# Mutating a helical minibinder against an AsnC-type protein

The target, an HTH AsnC-type domain-containing protein: MKINADLDSIDWKILKELQNDGRITNVELASKVGMSAPPCLRRVKRLEQEGIIKSYQAILNGAIIGQDLVAFCFVGLHRQSEADLRGFAAMAYKWPLVRKAWMVSGESDFLLHCVASDLKSFQSFVIEQLTAASNVGSVRTALTIRVIKDDPLFIL

The starting 72-residue minibinder: DKELQDFSSEVYKTIKALYETDDEEYKKRQAKELLKELEKRFKKYKKKMKNKKKLDFFENLYENMKEALENL

Co-folded model of the target and the binder:
């Protein structure tokens, strides 16, 4: 799919407002970007159809739903062939506590973003699943203490 | 094993609470006391634990908590 490089200033304003408030009404969005509602809606639909807006999701409060342990795992593999990397990625994809995972450069091969209900469940995951997995050579964990910054992901 | 796990869970909760606390003298005093107890329990655990994976996990956890307490 071709990346649309023809976004104009109004398109960028729409993206900025939607990244900050995905539940903004079309009437309010149109007002904020200096446009009437019908053409604003057509622009939003185009941005969705072209894949520039990928999806809309609610951001939940982990503490309230009992999932307030956030941790990162830096994983080093013994072997790093293409098949080895795919194999670990497939395992990471299936682990429920792993919410995001990246292949990374540097000393580690993967970075896992984990969410758990408590330290006990996270420990069980690390010991019984992660470090027990084939080809996993090292694991270093980092527990989060405070959220310092939590802006929308992209600078718009 | 379970005892250290339960203690570590309480330490982690306490650390998070202390970072939200405004009383600097209280925070520093609590952090010093908690660090002493954490170190004592981890040293005892390290002497007894044979499972390298469990030891590595708790050692990493101890270093994380120690750093957090020292930064208060």
């Amino acid at each position: 799919m071709k990346i649309n490089a023809d976004l104009d200033s109004i398109d960028w304003k729409i993206l900025k407002e939607l990244q900050n408030d995905g539940r903004i009404t079309n009437v309010e969005l149109a007002s904020k970007v200096g446009m009437s509602a019908p053409p604003c809606l057509r622009r939003v639909k185009r941005l969705e159809q072209e894949g520039i807006i990928k999806s809309y999701q609610a951001i939940l409060n982990g503490a309230i739903i009992g999932q307030d342990l956030v941790a990162f795992c830096f994983v080093g593999l013994h072997r790093q062939s293409e098949a080895d990397l795919r194999g670990f990625a497939a395992m990471a994809y299936k682990w429920p506590l792993v919410r995001k995972a990246w292949m990374v450069s540097g000393e580690s091969d993967f970075l896992l973003h984990c969410v758990a209900s408590d330290l006990k469940s996270f420990q069980s995951f690390v010991i019984e699943q992660l470090t027990a997995a084939s080809n996993v050579g090292s694991v270093r964990t980092a527990l989060t203490i405070r959220v310092i910054k939590d802006d929308p992901l992209f600078i718009l | 094993d379970k005892e250290l796990q339960d203690f570590s869970s309480e330490v982690y909760k306490t650390i998070k609470a202390l970072y939200e606390t405004d009383d600097e003298e209280y925070k520093k005093r609590q952090a010093k006391e908690l660090l002493k107890e954490l170190e004592k329990r981890f040293k005892k655990y390290k002497k007894k634990m044979k499972n390298k994976k469990k030891l590595d996990f708790f050692e990493n956890l101890y270093e994380n908590m120690k750093e957090a307490l020292e930064n208060l």

The target site comprised a helical face (L119 to I127), strands (L69, V70 and R140 to L143) and loops including D68, T131 and T144 to R146. The binder faced it with helices 1 and 3.

All structures and binding effects described here were computed, not measured. Each mutant was built from the reference, initially the starting design, and replaced it only if predicted to bind better.

## 1. S9→A

Binder S9, in helix 1, grazed target L119 and K120. As a variant of the reference, S9→A was predicted to be about as effective a binder. Alanine still brushed target L119, suggesting that the hydroxyl contributed little at this stage.

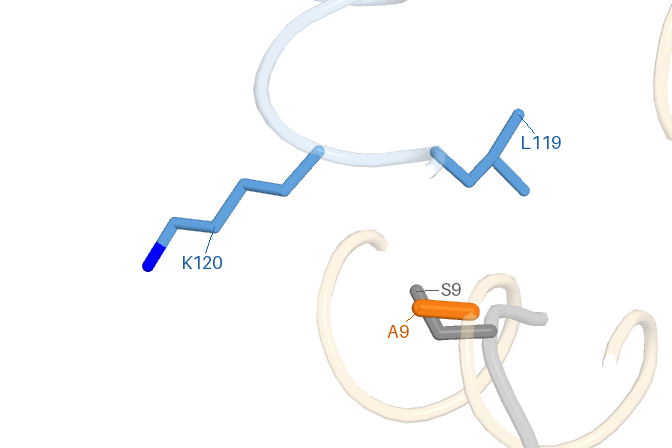
S9→A beside target L119 and K120, with the old side chain gray, the new one orange and target residues blue. These views use one predicted model apiece and draw its polar contacts as dashes; the description keeps to bonds found in a majority of the models.

## 2. N64→E

Binder N64, in helix 3, hydrogen-bonded to the backbone of target T141. Introducing glutamate brought no real shift in predicted binding. E64 lay against target A142 and bonded to its backbone instead, apparently an even trade.

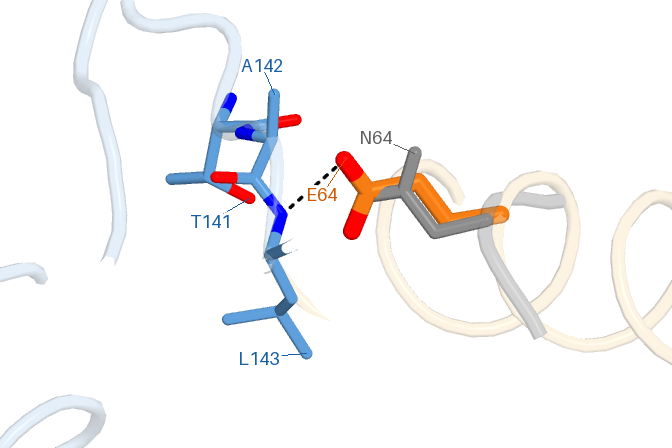
N64→E with target T141, A142 and L143.

## 3. I15→D and Y19→H

In helix 1, binder I15 rested against target I145, and Y19 against I145 and R146. For predicted binding, the pair was very harmful. The mutant could not be placed reliably. Swapping hydrophobic cover for a charge and a smaller ring probably suited target I145 poorly, though neither mutation could be blamed alone.

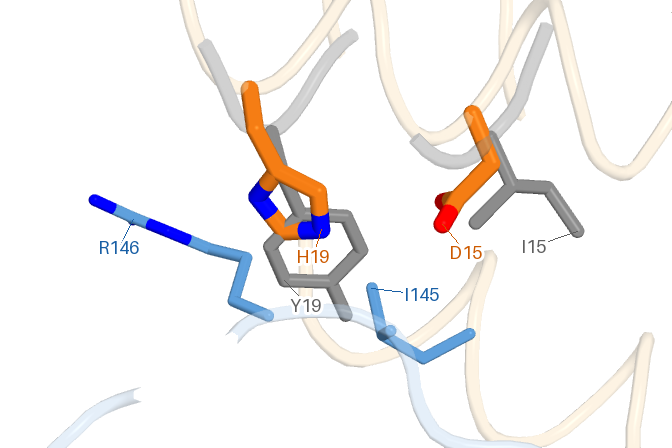
I15→D and Y19→H laid onto the reference pose, near target I145 and R146.

## 4. S8→K and Y12→R

Binder S8 skimmed target L119, while Y12 covered target L69 and L143 and hydrogen-bonded to the T144 backbone. This mutant was predicted to be a far weaker binder. No dependable pose emerged. Losing an aromatic ring and bringing positive charges to a leucine-rich surface were both plausible causes.

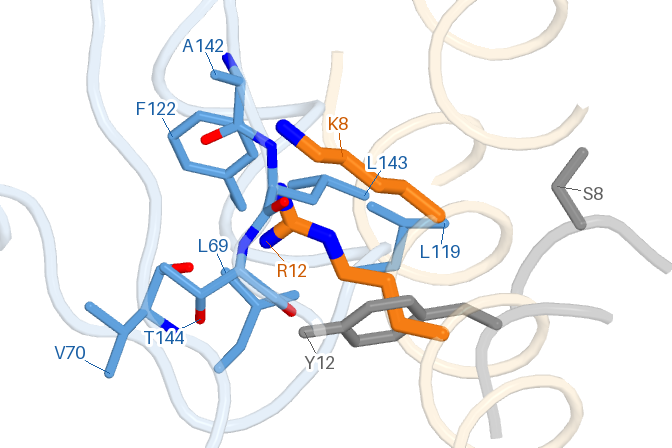
S8→K and Y12→R laid onto the reference pose, near target L69, L119, L143 and T144.

## 5. K16→M, F58→A and L61→F

Binder K16 lightly touched target D68 and I145. In helix 3, F58 grazed target Q123 and L61 met L143. Introducing all three mutations left predicted binding about level. F61 reached target L119 as well as L143, and M16 brushed T144 and I145, but A58 made no lasting contact and binder Q5 lost its hold on target Q123. Gains and losses may have cancelled.

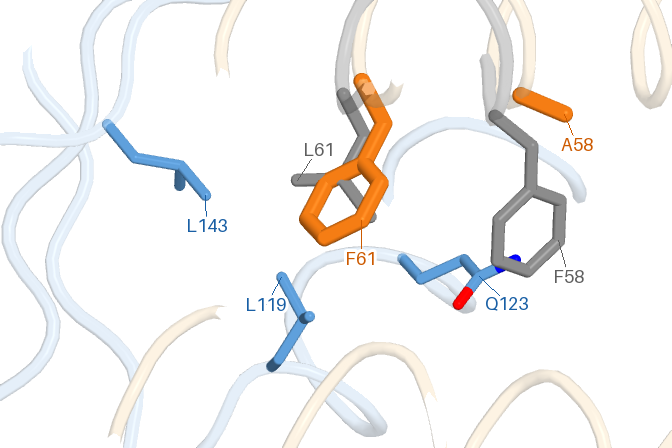
L61→F and F58→A with target L119, Q123 and L143.

## 6. E3→G

Binder E3, early in helix 1, had no consistent partner on the target. For predicted binding, E3→G was inconsequential. Glycine also stayed clear, although binder K16 settled against target I145. Glycine tends to loosen helices, but perhaps mattered little so near the terminus.

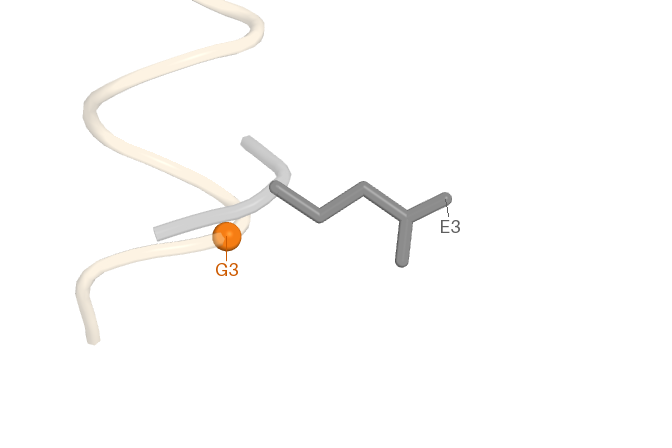
E3→G, with no target residue close enough to draw.

## 7. Q5→I

Binder Q5, in helix 1, leaned on target Q123. As a variant of the reference, Q5→I was a stronger predicted binder and became the new reference. Isoleucine contacted target L119, K120 and Q123, and binder K16 met target I145. The branched hydrocarbon probably fitted the leucine and the nonpolar stems of its neighbours better than an amide had.

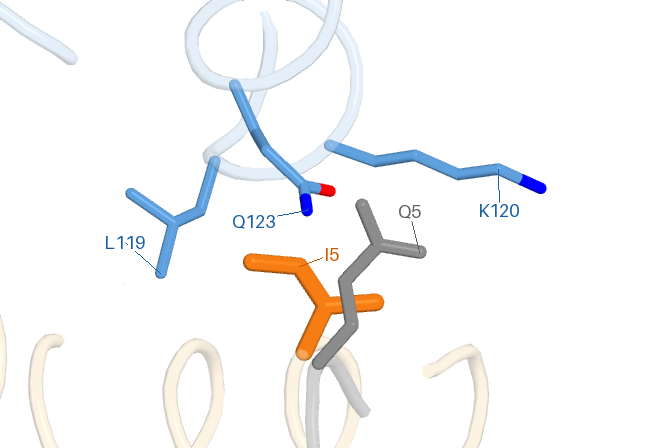
Q5→I with target L119, K120 and Q123.

## 8. E20→M, K53→M and F58→L

Binder E20, in helix 1, formed a salt bridge with target R146. In helix 3, K53 lay along target T131 and hydrogen-bonded to its backbone, while F58 now pressed against target Q123. Introducing these mutations produced a steep decline in predicted binding.

The methionines kept their neighbours but could not supply the salt bridge or hydrogen bond, and L58 only grazed target Q123. These losses presumably outweighed new bonds between binder K16 and target D68.

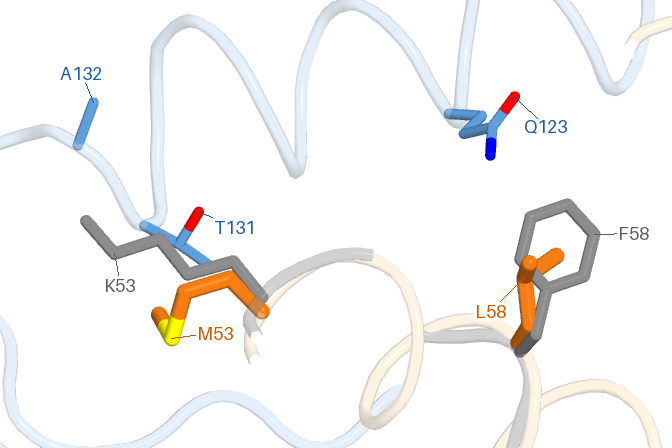
K53→M and F58→L with target Q123, T131 and A132.

## 9. K53→Y and F58→T

Binder K53 bonded to the target T131 backbone, and F58 rested on target Q123. For predicted binding, this pair was harmful. Y53 touched target T131 without the hydrogen bond, and T58 scarcely reached Q123. Since F58→A had been tolerated in another combination, losing the lysine was the likelier cause, though it was not isolated.

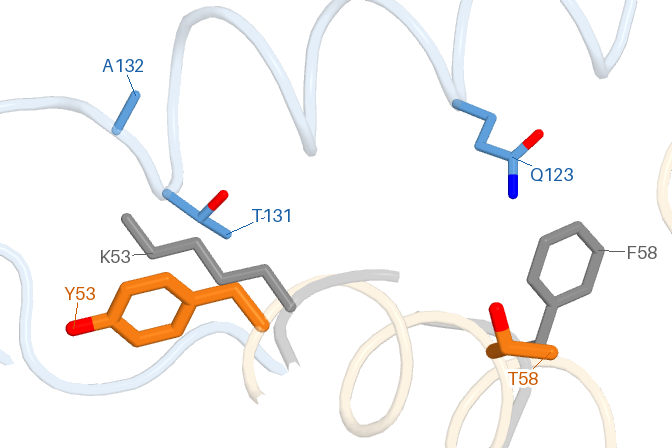
K53→Y and F58→T with target Q123, T131 and A132.

## 10. I15→F

Binder I15 sat against target I145. The I15→F mutant was predicted to be a much weaker binder. Its placement was too uncertain for contacts to explain why. With aspartate also faring badly here in a double mutant, the position seemed to need a compact aliphatic shape, and hydrophobicity alone was not enough.

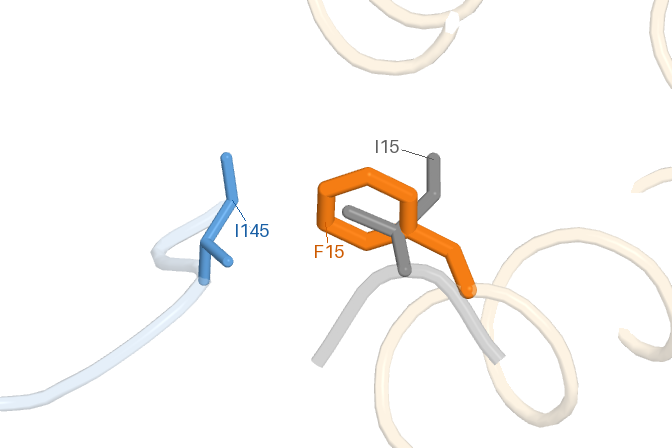
I15→F beside target I145.

## 11. E20→Q and N64→L

Binder E20 paired with target R146, and N64 bonded to the target T141 backbone. Introducing both mutations lowered predicted binding. Neutral Q20 only brushed target R146, L64 skimmed T141 to L143, and binder N60 lost its bond to the target T141 side chain. Both positions had given up polar interactions, so either could have been responsible.

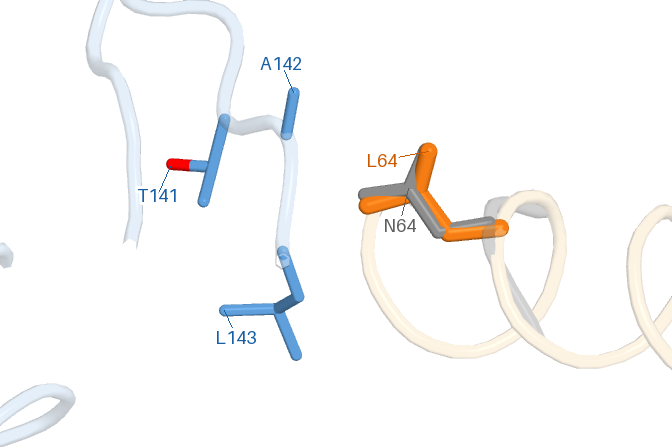
N64→L with target T141, A142 and L143.

## 12. N60→D and L61→I

In helix 3, binder N60 touched target R140 and hydrogen-bonded to the backbone and side chain of T141. Binder L61 now lay against target L119. For predicted binding, the pair was beneficial, and this mutant became the reference.

D60 kept those bonds and fitted more closely against target T141, while I61 spanned L119 and L143. Binder N64 gained a bond to the target L143 backbone and K16 to that of D68, although F57 left target I127. A negative charge near target R140 and better leucine coverage may both have helped.

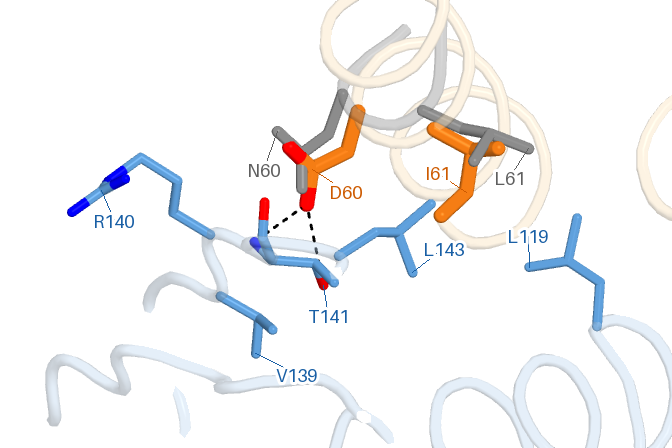
N60→D and L61→I with target L119, R140, T141 and L143.

## 13. I5→S, Q30→E and N64→Q

Binder I5 contacted target L119, K120 and Q123, while Q30, in helix 2, made no regular contact. Binder N64 bonded to the backbones of target T141 and L143. This mutant was a weaker predicted binder than the reference.

S5 traded its nonpolar contacts for a hydrogen bond to target Q123, and E30 stayed away. Q64 added a bond to the target T141 side chain, but binder D60 sat less snugly. Given the earlier gain from Q5→I, losing isoleucine was the leading suspect.

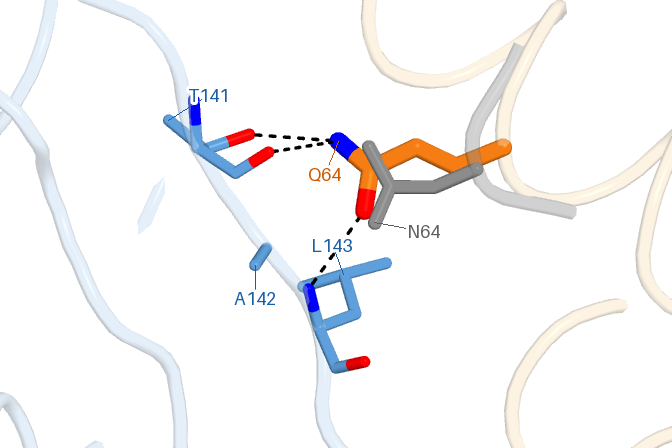
N64→Q with target T141, A142 and L143.

## 14. T21→N

Binder T21 occupied a loop and did not engage the target. Introducing asparagine left predicted binding essentially unchanged. N21 found no partner either, as might be expected for a polar swap outside the interface.

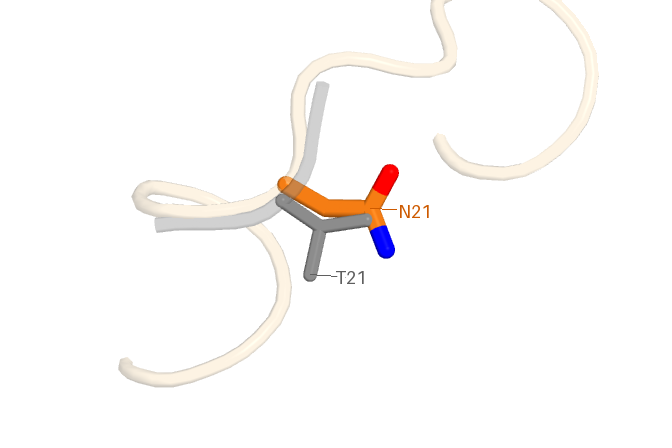
T21→N, with no target residue near enough to show.

## 15. K2→E, S8→N and N64→Q

Binder K2 had no persistent contact, S8 grazed target L119, and N64 bonded to the target T141 and L143 backbones. For predicted binding, the combination was beneficial, and it became the reference.

E2 brushed target K120, N8 hydrogen-bonded to Q123, and Q64 kept its backbone bonds while adding a bond to T141 and contact with A142. Binder D6 formed a salt bridge with target K120, S9 moved against that lysine, and the I5 backbone bonded to target Q123. Meanwhile, binder I5 left target L119, and I15 and K16 eased away from target I145. Helix 1 seemed to have settled into a polar network, but no single mutation could take the credit.

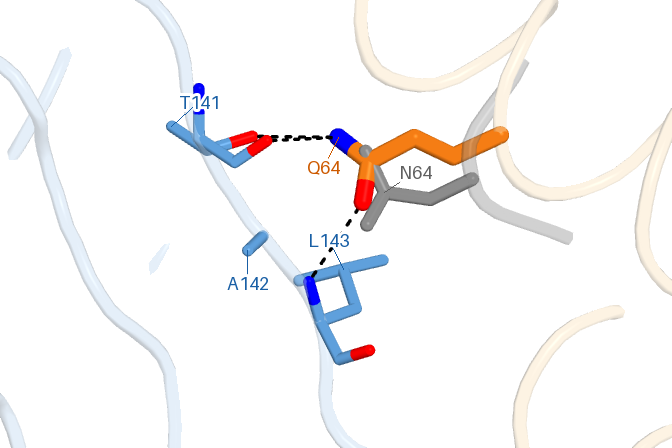
N64→Q beside target T141, A142 and L143.

## 16. I5→L and K16→Y

Binder I5 lay against target K120 and Q123, while K16 skimmed target D68, T144 and I145. This variant was predicted to be a far weaker binder. L5 kept target Q123 but lost K120, and Y16 pressed against I145. Altered branching or added bulk may have hurt, but these modest contact changes did not explain so large a drop.

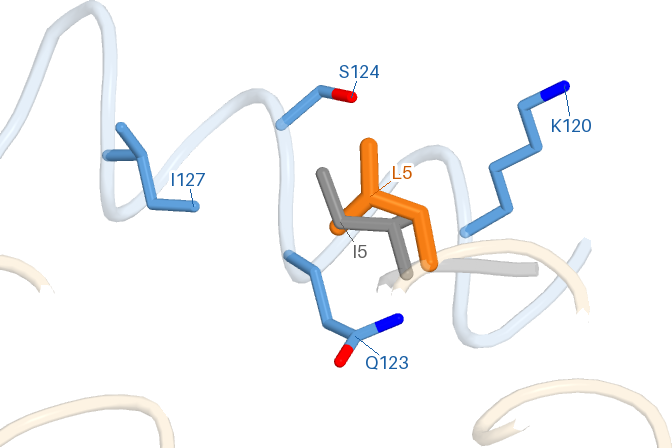
I5→L with target K120, Q123, S124 and I127.

## 17. N8→D, S9→L and D60→E

Binder N8 and S9 hydrogen-bonded to target Q123, and S9 also to the K120 backbone. Binder D60 bonded to target T141. Introducing these mutations caused a sharp fall in predicted binding.

D8 merely grazed target L119, L9 met D118, and the longer E60 lost the bond to the T141 side chain. Binder D6 also lost its salt bridge, and I5 its backbone bond. The polar network had unravelled, perhaps because bulky leucine did not fit where serine or, earlier, alanine had.

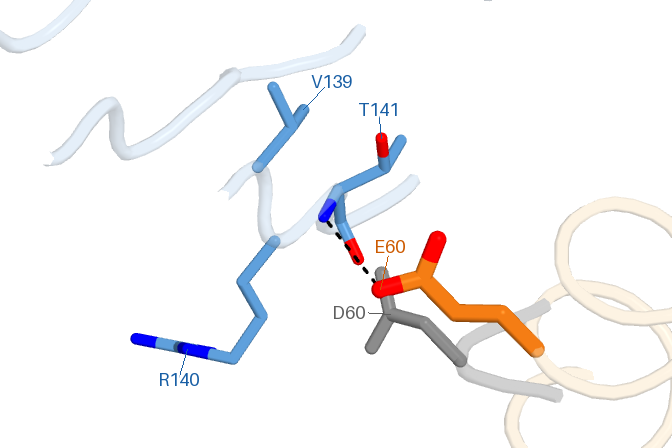
D60→E with target V139, R140 and T141.

## 18. Y12→D, F57→Q and D60→L

Binder Y12 covered target L69, L119 and L143 and bonded to the T144 backbone. In helix 3, F57 spanned target Q123, V126, I127 and T141, while D60 bonded to T141. For predicted binding, the trio was very harmful.

D12 retained only target L119, Q57 reached V126 and T131, and L60 made no hydrogen bonds. Binder I5 also left target Q123. Polar groups now faced hydrophobic patches and a hydrocarbon faced a polar strand, probably a mismatch in both directions.

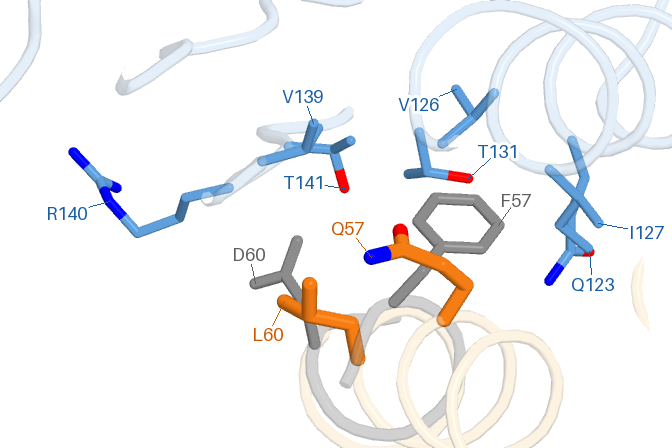
F57→Q and D60→L with target Q123, V126, I127, T131, R140 and T141.

## What this target wants from a binder

The best design was mutant 15: DEELIDFNSEVYKTIKALYETDDEEYKKRQAKELLKELEKRFKKYKKKMKNKKKLDFFEDIYEQMKEALENL

It carried K2→E, Q5→I, S8→N, N60→D, L61→I and N64→Q. It was predicted to bind far better than the starting design, with a confidently modelled interface.

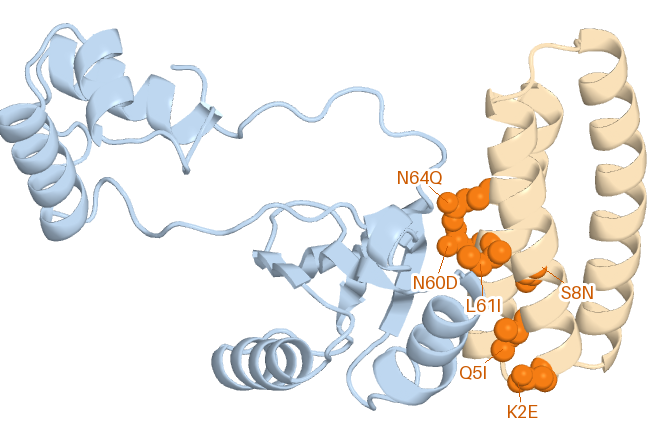
The final complex, with the target pale blue, the binder pale orange and side chains differing from the start as orange spheres.

The predictions favored aromatic binder residues over the target's hydrophobic patches: Y12 on L69, L119 and L143, F57 on V126 and I127, and Y19 on I145. They also favored isoleucine at binder positions 5, 15 and 61, although I15 ended without close target contact.

Around these, they favored well-matched polar groups. Binder N8 and S9 bonded to target Q123, D60 and Q64 to the T141 strand, and K53 to the T131 and V136 backbones. Acidic binder D6 and E20 paired with target K120 and R146.

The predictions disfavored charges at binder positions 12 and 15, a ring at 15, and nonpolar replacements for the bonding groups at 20, 53, 60 and 64. Most of these preferences came from combined mutations, and only Q5→I and I15→F shifted predicted binding when tested alone.